User: The target is a thermonuclease family protein from Alphaproteobacteria.
Target sequence: MTCIVDGDTFWLDGQKVRVADINTPEISRPRCALEKAKGDKATARMMQLLNQGPFELARNGRDEDRHGRKLRIVMRGGQSLGDTLIQEGLAEPWIGRRKNWC
Starting antibody Fv, with heavy (HC) and light (LC) chains each numbered sequentially: VH: QVQLQQSGPGLVKPSGTLSLTCAVSGASIDDEYAWSWVRQSPGRGLEWIGGIGFYEIVKYSPSLKSRVTMSVDQPKNQFSLHLTSVTAADTAVYYCARAEGEDEYWGQGTLVTVSS VL: DIQLTQSPSSLSVSVGDRVTITCRASQAIYYLLAWYQQKPGKAPKLLLYADDSLASGVPSRFSGSGSGTDFTLTISSLQPEDFATYYCQHYHRGMFFGGGTKVEIK

The predicted pose of the binder on its target:
Amino acid sequence: MTCIVDGDTFWLDGQKVRVADINTPEISRPRCALEKAKGDKATARMMQLLNQGPFELARNGRDEDRHGRKLRIVMRGGQSLGDTLIQEGLAEPWIGRRKNWC
Amino acid sequence: QVQLQQSGPGLVKPSGTLSLTCAVSGASIDDEYAWSWVRQSPGRGLEWIGGIGFYEIVKYSPSLKSRVTMSVDQPKNQFSLHLTSVTAADTAVYYCARAEGEDEYWGQGTLVTVSS
Amino acid sequence: DIQLTQSPSSLSVSVGDRVTITCRASQAIYYLLAWYQQKPGKAPKLLLYADDSLASGVPSRFSGSGSGTDFTLTISSLQPEDFATYYCQHYHRGMFFGGGTKVEIK
Repeated sequence: MTCIVDGDTFWLDGQKVRVADINTPEISRPRCALEKAKGDKATARMMQLLNQGPFELARNGRDEDRHGRKLRIVMRGGQSLGDTLIQEGLAEPWIGRRKNWC
Repeated sequence: QVQLQQSGPGLVKPSGTLSLTCAVSGASIDDEYAWSWVRQSPGRGLEWIGGIGFYEIVKYSPSLKSRVTMSVDQPKNQFSLHLTSVTAADTAVYYCARAEGEDEYWGQGTLVTVSS
Repeated sequence: DIQLTQSPSSLSVSVGDRVTITCRASQAIYYLLAWYQQKPGKAPKLLLYADDSLASGVPSRFSGSGSGTDFTLTISSLQPEDFATYYCQHYHRGMFFGGGTKVEIK
């Protein structure tokens, strides 16, 4: 069972998964209304992508962060779903500069 | 204040291994920042070598991928670069950096010369 | 791979001039383009990221614009400390630098 938390975090079968190759705008403690709005869009879009069909969870780097979340790249057909969000302007890459979403 | 201090030999023999270390002070190496190595030579300009990003996800420049490794030593608050099978084309000033959002921190630079 | 071509390769300018540097990508890219300033003997300094967002502590005379394949760095009124080499960088699907633009005193 898949339950979205935000654009880069979801629950899968009782495991909290952090999408490790991206960072999305904040929705719980946003700096401004625009950041909240973009974060809500990223959340909805990731939920839509996860629901479109089967996906695979790949590792690159650590297995878990200090909060116990599983660190995974979400793949479909050899393509990162996180990369899709980046291309749509809804996420920053893993080695990118944190964008001021405001 | 965050500072990055580079160390390592400035002279490496051809076919040897270039090894550099970047020591971080004023902040802890953690999951939410990206750490990278960049080099610069008169003939090639600025060239990204590779990075260790969020959660130790590692990516390397495609042109160097077969010869490069990077690692983090969290107890020492350091990250390192290893480049094998060096030639004169690897002579450059090497920089470590922490890239994040509005802020970026760079080491002082290390000239590494590949010469017999 | 995405190739970045900067133009011009060098400029001779005077203090107070408006300076425009361009960066052209070999294929369309999204907004993940950065600009760096570098002075001799120093590490590069981030000026702009995400096409037009100012890095911390960068004066507002620096601005970025563009989209698709064409991006521009503008210095609205050049100051003595702005003589340097400027690089563009694309930081999505790889990390590519442009060849640089040297801004020199006339």

Model: All structures and effects here come from computational predictions of the interface, not from measurements.

User: Does the variant with HC Y55->H and LC Y31->F enhance binding?

Model: Yes, it enhances predicted binding and becomes the parent. In CDR-H2, H55 gives up the tyrosine's hydrogen bonds to target R18 and R69 but gains one to the A20 backbone. In CDR-L1, F31 lacks the hydroxyl that bonded to target A91's backbone, and now touches K99. Neither mutation can be credited alone.

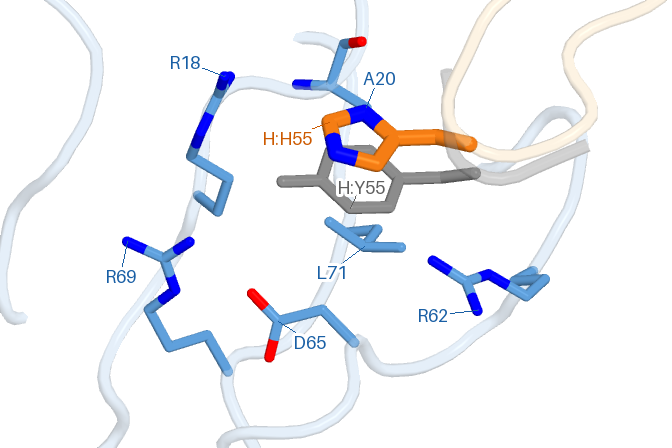
HC Y55->H near target R18, A20 and R69, with the old side chain gray, the new one orange and target residues blue. These views use one predicted model apiece and draw its polar contacts as dashes; the text goes by what most predictions agree on, which may be fewer bonds.

User: Do HC S36->D and I57->T with LC Y91->H and R93->P leave affinity intact?

Model: No, predicted affinity drops sharply, and the complex cannot be modelled reliably. In the parent, HC I57 rests against target A20, D21, N60 and W94, LC Y91 against G96 and R97, and LC R93 pairs with D83. Shrinking the first two and removing that charge could each hurt, as could placing an acid near target I95.

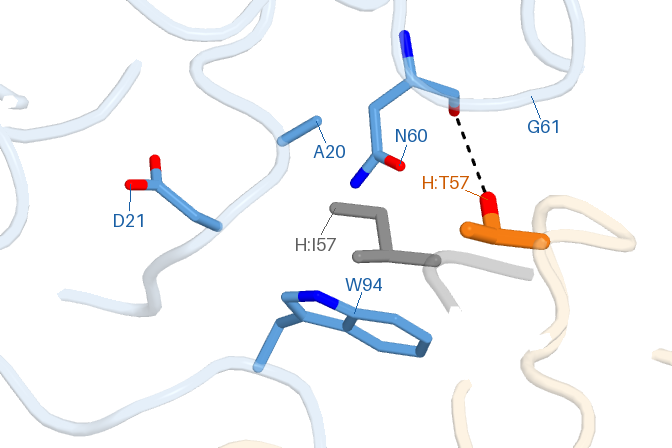
HC I57->T near target A20, D21, N60 and W94.

User: Would you expect LC F31->W and A34->D to loosen the binder's hold?

Model: Yes, the predicted hold loosens greatly, with no dependable pose. LC F31 lies against target G89 and K99, and LC A34 grazes R97. Tryptophan may be too large, or aspartate may crowd the residues around R97 despite its complementary charge.

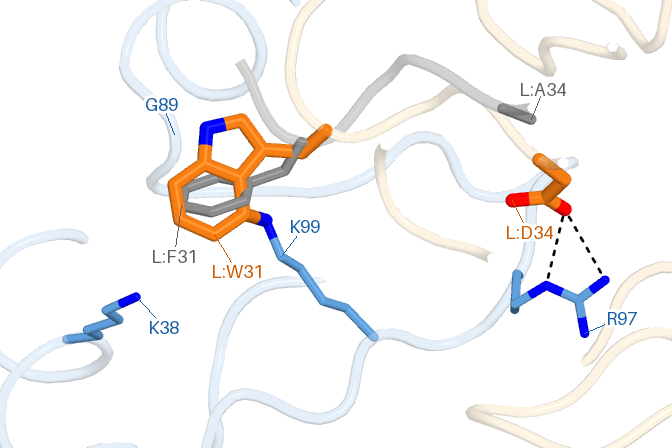
LC F31->W and A34->D near target G89, R97 and K99.

User: What happens to affinity when HC I57->W is introduced?

Model: Predicted affinity falls steeply, and the pose becomes uncertain. This mutation alone is responsible. The space that isoleucine fills among target A20, D21, N60 and W94 probably cannot take a broad, rigid ring.

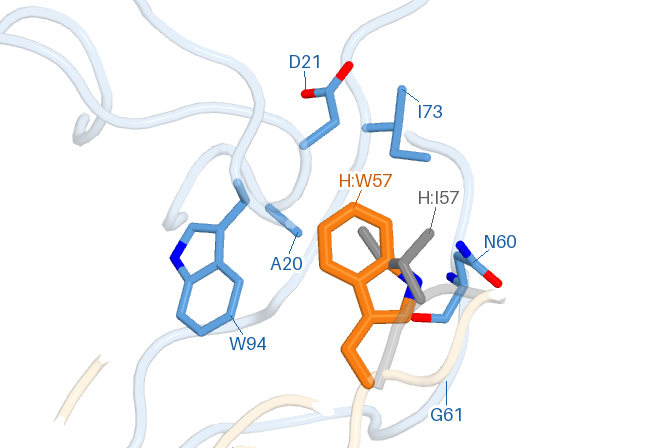
HC I57->W near target A20, N60, I73 and W94.

User: How does binding shift, if at all, with HC H55->W and E104->V plus LC H92->R and M95->Y?

Model: It shifts downward in the prediction. LC R92 gains a salt bridge to target D83, and LC Y95 a hydrogen bond to the I95 backbone. However, HC V104 cannot keep glutamate's salt bridge to target R97, and HC W55 loses the bond to A20. Those losses may outweigh the gains.

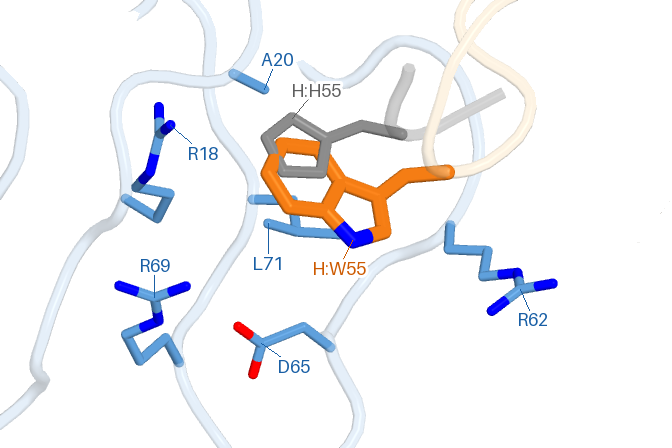
HC H55->W near target R18, A20, D65 and L71.

User: What verdict would you give HC D31->G, H55->Y, I57->R and V58->T?

Model: Strongly unfavourable; predicted binding goes down and no trustworthy pose emerges. Glycine removes HC D31's salt bridge to target R62, and arginine puts a long, charged side chain where HC I57 packs. Either could contribute, but the mutations are not separated.

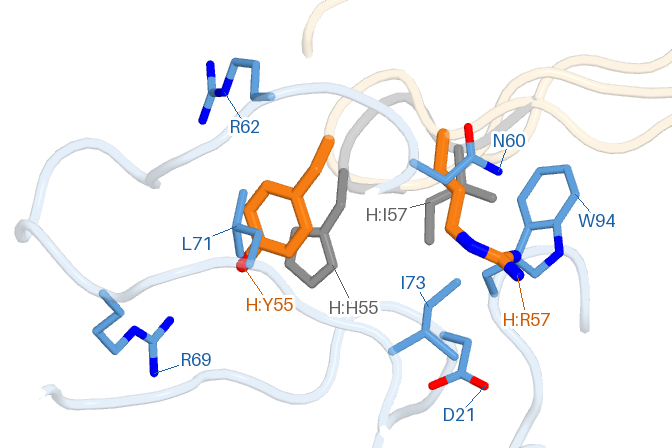
HC I57->R and H55->Y near target D21, N60, R62 and W94.

User: Does the HC E100->Y variant enhance binding?

Model: No, predicted binding is essentially unaltered, so the parent stays. This CDR-H3 glutamate only brushes target R98, whereas tyrosine packs against it. Meanwhile HC I57 loses touch with target W94, which may offset the gain.

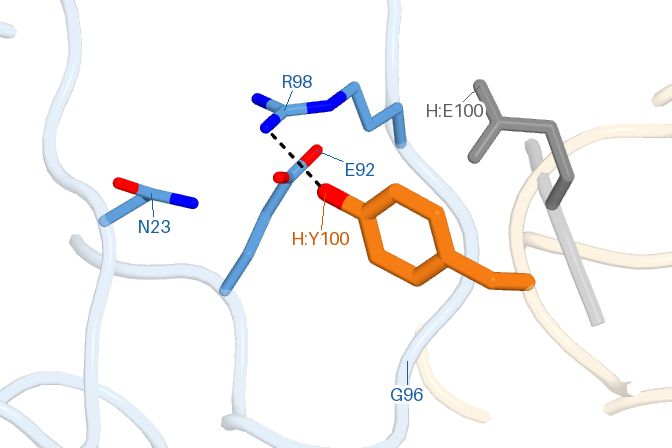
HC E100->Y near target G96 and R98.

User: Do HC D31->A, I57->R and V58->T leave affinity intact?

Model: No, predicted affinity drops heavily, again without a reliable pose. HC H55 is kept this time, so the earlier collapse need not involve it. Arginine at HC 57 is a plausible cause, given the result with tryptophan, but both variants also remove HC D31 and alter V58, whose backbone bonds to target N60.

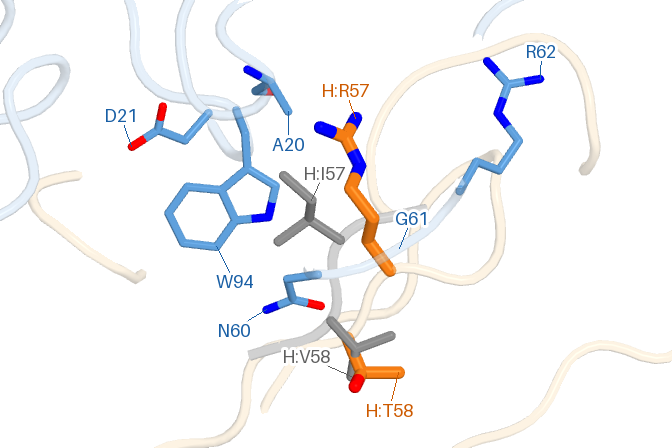
HC I57->R and V58->T near target D21, N60 and W94, with the variant laid onto the parent's pose.

User: Would you expect LC S53->K to loosen the hold?

Model: Yes, the predicted hold loosens markedly, and the binder's placement becomes doubtful. This CDR-L2 serine has no stable target contact, so the contacts do not explain it. Repulsion from nearby target K99 is only a guess.

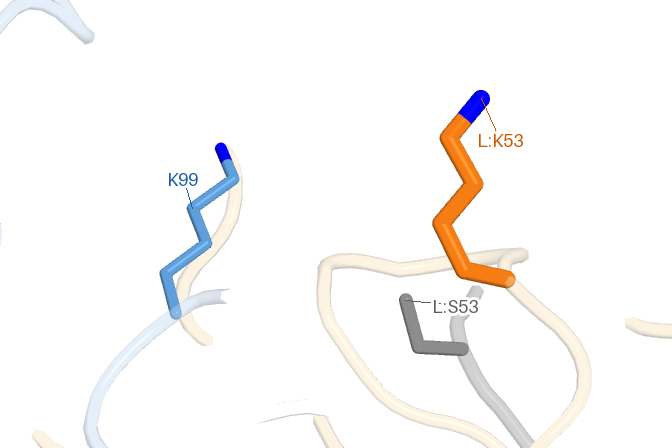
LC S53->K near target K99.

User: What happens to affinity with HC E32->Y, K59->L and E100->N?

Model: Predicted affinity falls, and the pose moves. HC Y32 packs against target R98 in place of a backbone hydrogen bond, and HC L59 reaches N60 as well as W94. However, HC F54 leaves target P93 and W94. Removing two acids near the target's basic R97 to K99 loop may also cost attraction.

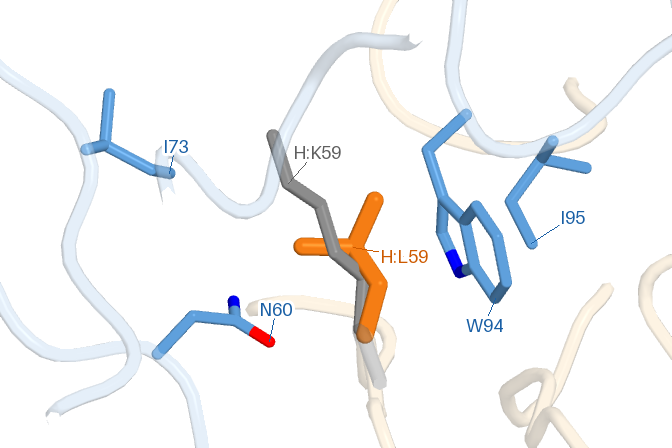
HC K59->L near target N60 and W94, with the old binder laid onto the new pose.

User: Could you tell me how binding shifts with HC D31->S?

Model: It shifts upward in the prediction, and this becomes the parent. The CDR-H1 aspartate forms a salt bridge with target R62, which serine hardly reaches. That loss does not explain a gain, but it shows the bridge is dispensable. A small neutral side chain may let neighbouring loops settle better.

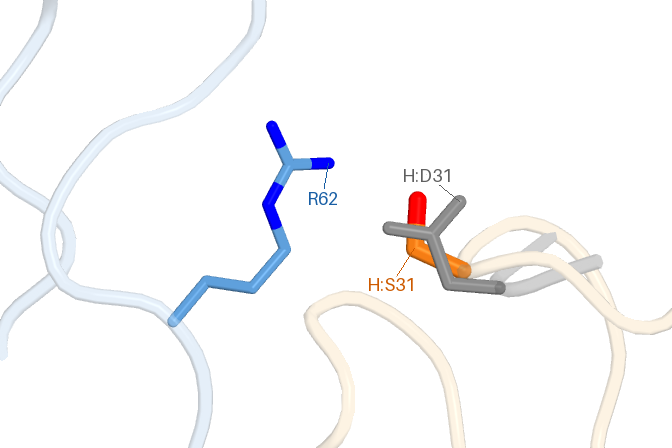
HC D31->S beside target R62.

User: What is your verdict on HC F54->V and E100->Y with LC A50->W and R93->H?

Model: Very unfavourable; predicted binding goes down, with no credible pose. In this parent, HC F54 lies against target D21, I22, P93 and W94, a surface valine is probably too small to cover. The variant also removes the charges pairing HC E100 with target R98 and LC R93 with D83, and adds bulk near K99. Blame cannot be divided.

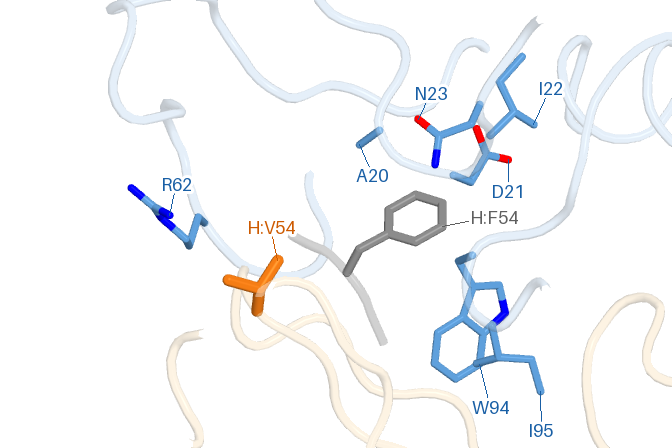
HC F54->V near target D21, I22 and W94, with the variant laid onto the parent's pose.

User: Does the variant with HC H55->Y and I57->M enhance binding?

Model: No, it reduces predicted binding. HC M57 keeps isoleucine's contacts and adds target W94. HC Y55 still touches target L71 and pairs with the R62 backbone, but loses histidine's contacts with R18 and A20, which may be the greater effect.

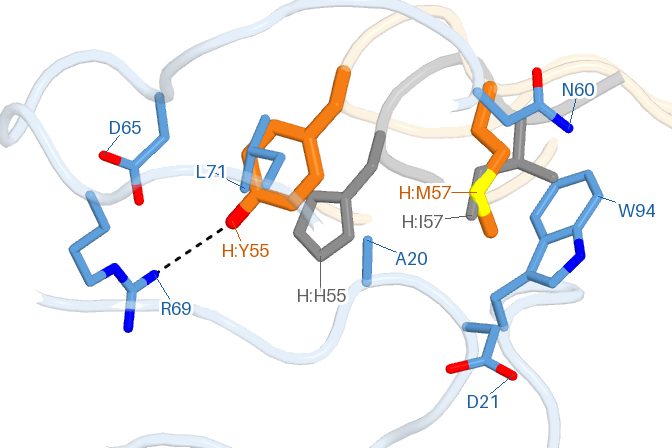
HC H55->Y and I57->M near target A20, N60, L71 and W94.

User: Do HC G53->N, H55->Y and I57->M leave affinity intact?

Model: No, predicted affinity actually increases, making this the parent. Only HC G53->N distinguishes it from the previous variant, so asparagine makes the difference in this background. It packs against target W94, which glycine scarcely touches, and seems to reseat CDR-H2. HC Y55 now lies against target R62 and D65 and bonds to the R66 backbone, while HC M57 extends to I73.

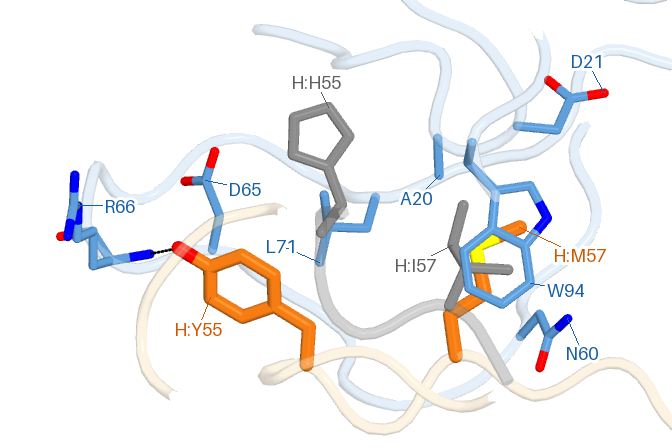
HC H55->Y and I57->M near target D65, R66, L71 and W94, with the old binder laid onto the new pose.

User: Would you expect HC Y33->H with LC Y30->Q, H92->R and M95->L to loosen the hold?

Model: No, the predicted hold tightens, and all these mutations carry forward. In CDR-L3, R92 replaces histidine's hydrogen bond to target D83 with a salt bridge and still packs against I86. The other positions make little or no contact, so arginine is the likeliest contributor. It is never tested alone, though, and also appears in an earlier, poorer variant.

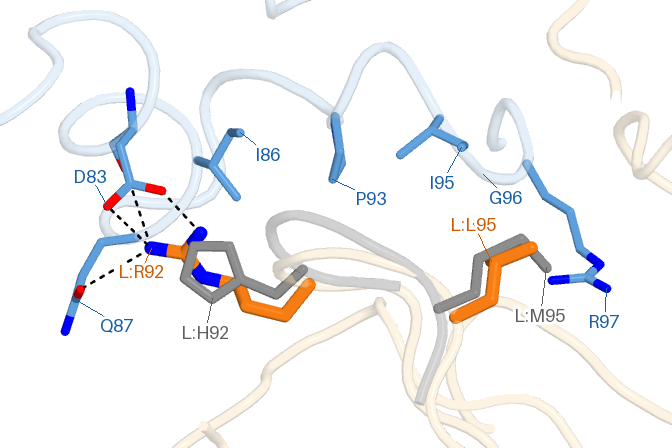
LC H92->R and M95->L near target D83, I86, G96 and R97.

User: What happens to affinity when HC V58->T is introduced?

Model: Predicted affinity holds about steady, so the parent stays. HC 58 bonds to target N60 through its backbone, which threonine does equally well. This tolerance adds to the suspicion on HC I57->R in the earlier variants containing both.

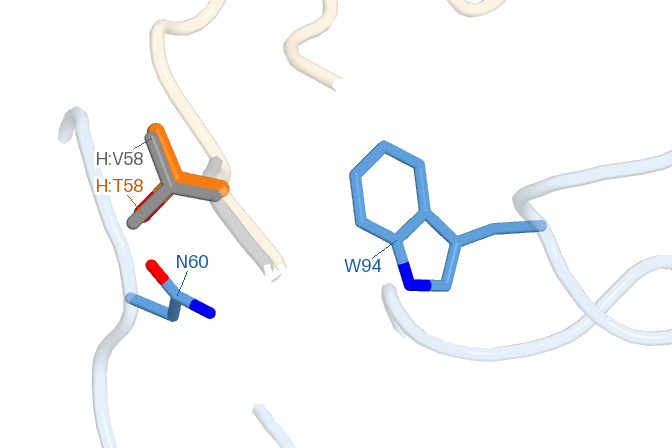
HC V58->T near target N60 and W94.

User: Which design is best overall?

Model: The current parent, which has a confidently modelled interface and is predicted to bind far better than the start. It carries HC D31->S, Y33->H, G53->N and I57->M, and LC Y30->Q, Y31->F, H92->R and M95->L, with HC 55 back at tyrosine.
Its sequence is: VH: QVQLQQSGPGLVKPSGTLSLTCAVSGASIDSEHAWSWVRQSPGRGLEWIGGINFYEMVKYSPSLKSRVTMSVDQPKNQFSLHLTSVTAADTAVYYCARAEGEDEYWGQGTLVTVSS VL: DIQLTQSPSSLSVSVGDRVTITCRASQAIQFLLAWYQQKPGKAPKLLLYADDSLASGVPSRFSGSGSGTDFTLTISSLQPEDFATYYCQHYRRGLFFGGGTKVEIK

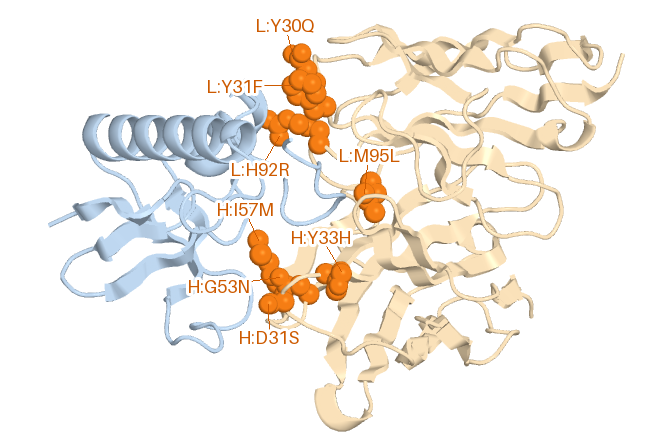
The final complex, with the target pale blue, the binder pale orange and side chains that differ from the start as orange spheres.

User: What does this target want from a binder?

Model: The predictions favor enclosing the target's W94 to R97 loop. Target R97 takes an acid at HC 104, hydrogen bonds from LC Y36 and Q89, and packing from LC L46, Y49 and Y91. Target W94 and I95 take close packing from HC A34, W48 and N53. On the neighbouring helix, target D83 pairs with arginines at LC 92 and 93.

Along the target's N60 to R66 loop, they favor backbone hydrogen bonds from HC 54, 55 and 58, with a small polar serine at HC 31. HC 57 suits an aliphatic side chain, and HC 55 a single ring. Methionine and tyrosine there improve predicted binding only when joined by HC N53.

They disfavor tryptophan at HC 57 and lysine at LC 53. Less certainly, since these mutations come in groups, they argue against arginine at HC 57, shrinking HC F54, crowding target R97, and removing the charges at HC 104 or LC 93.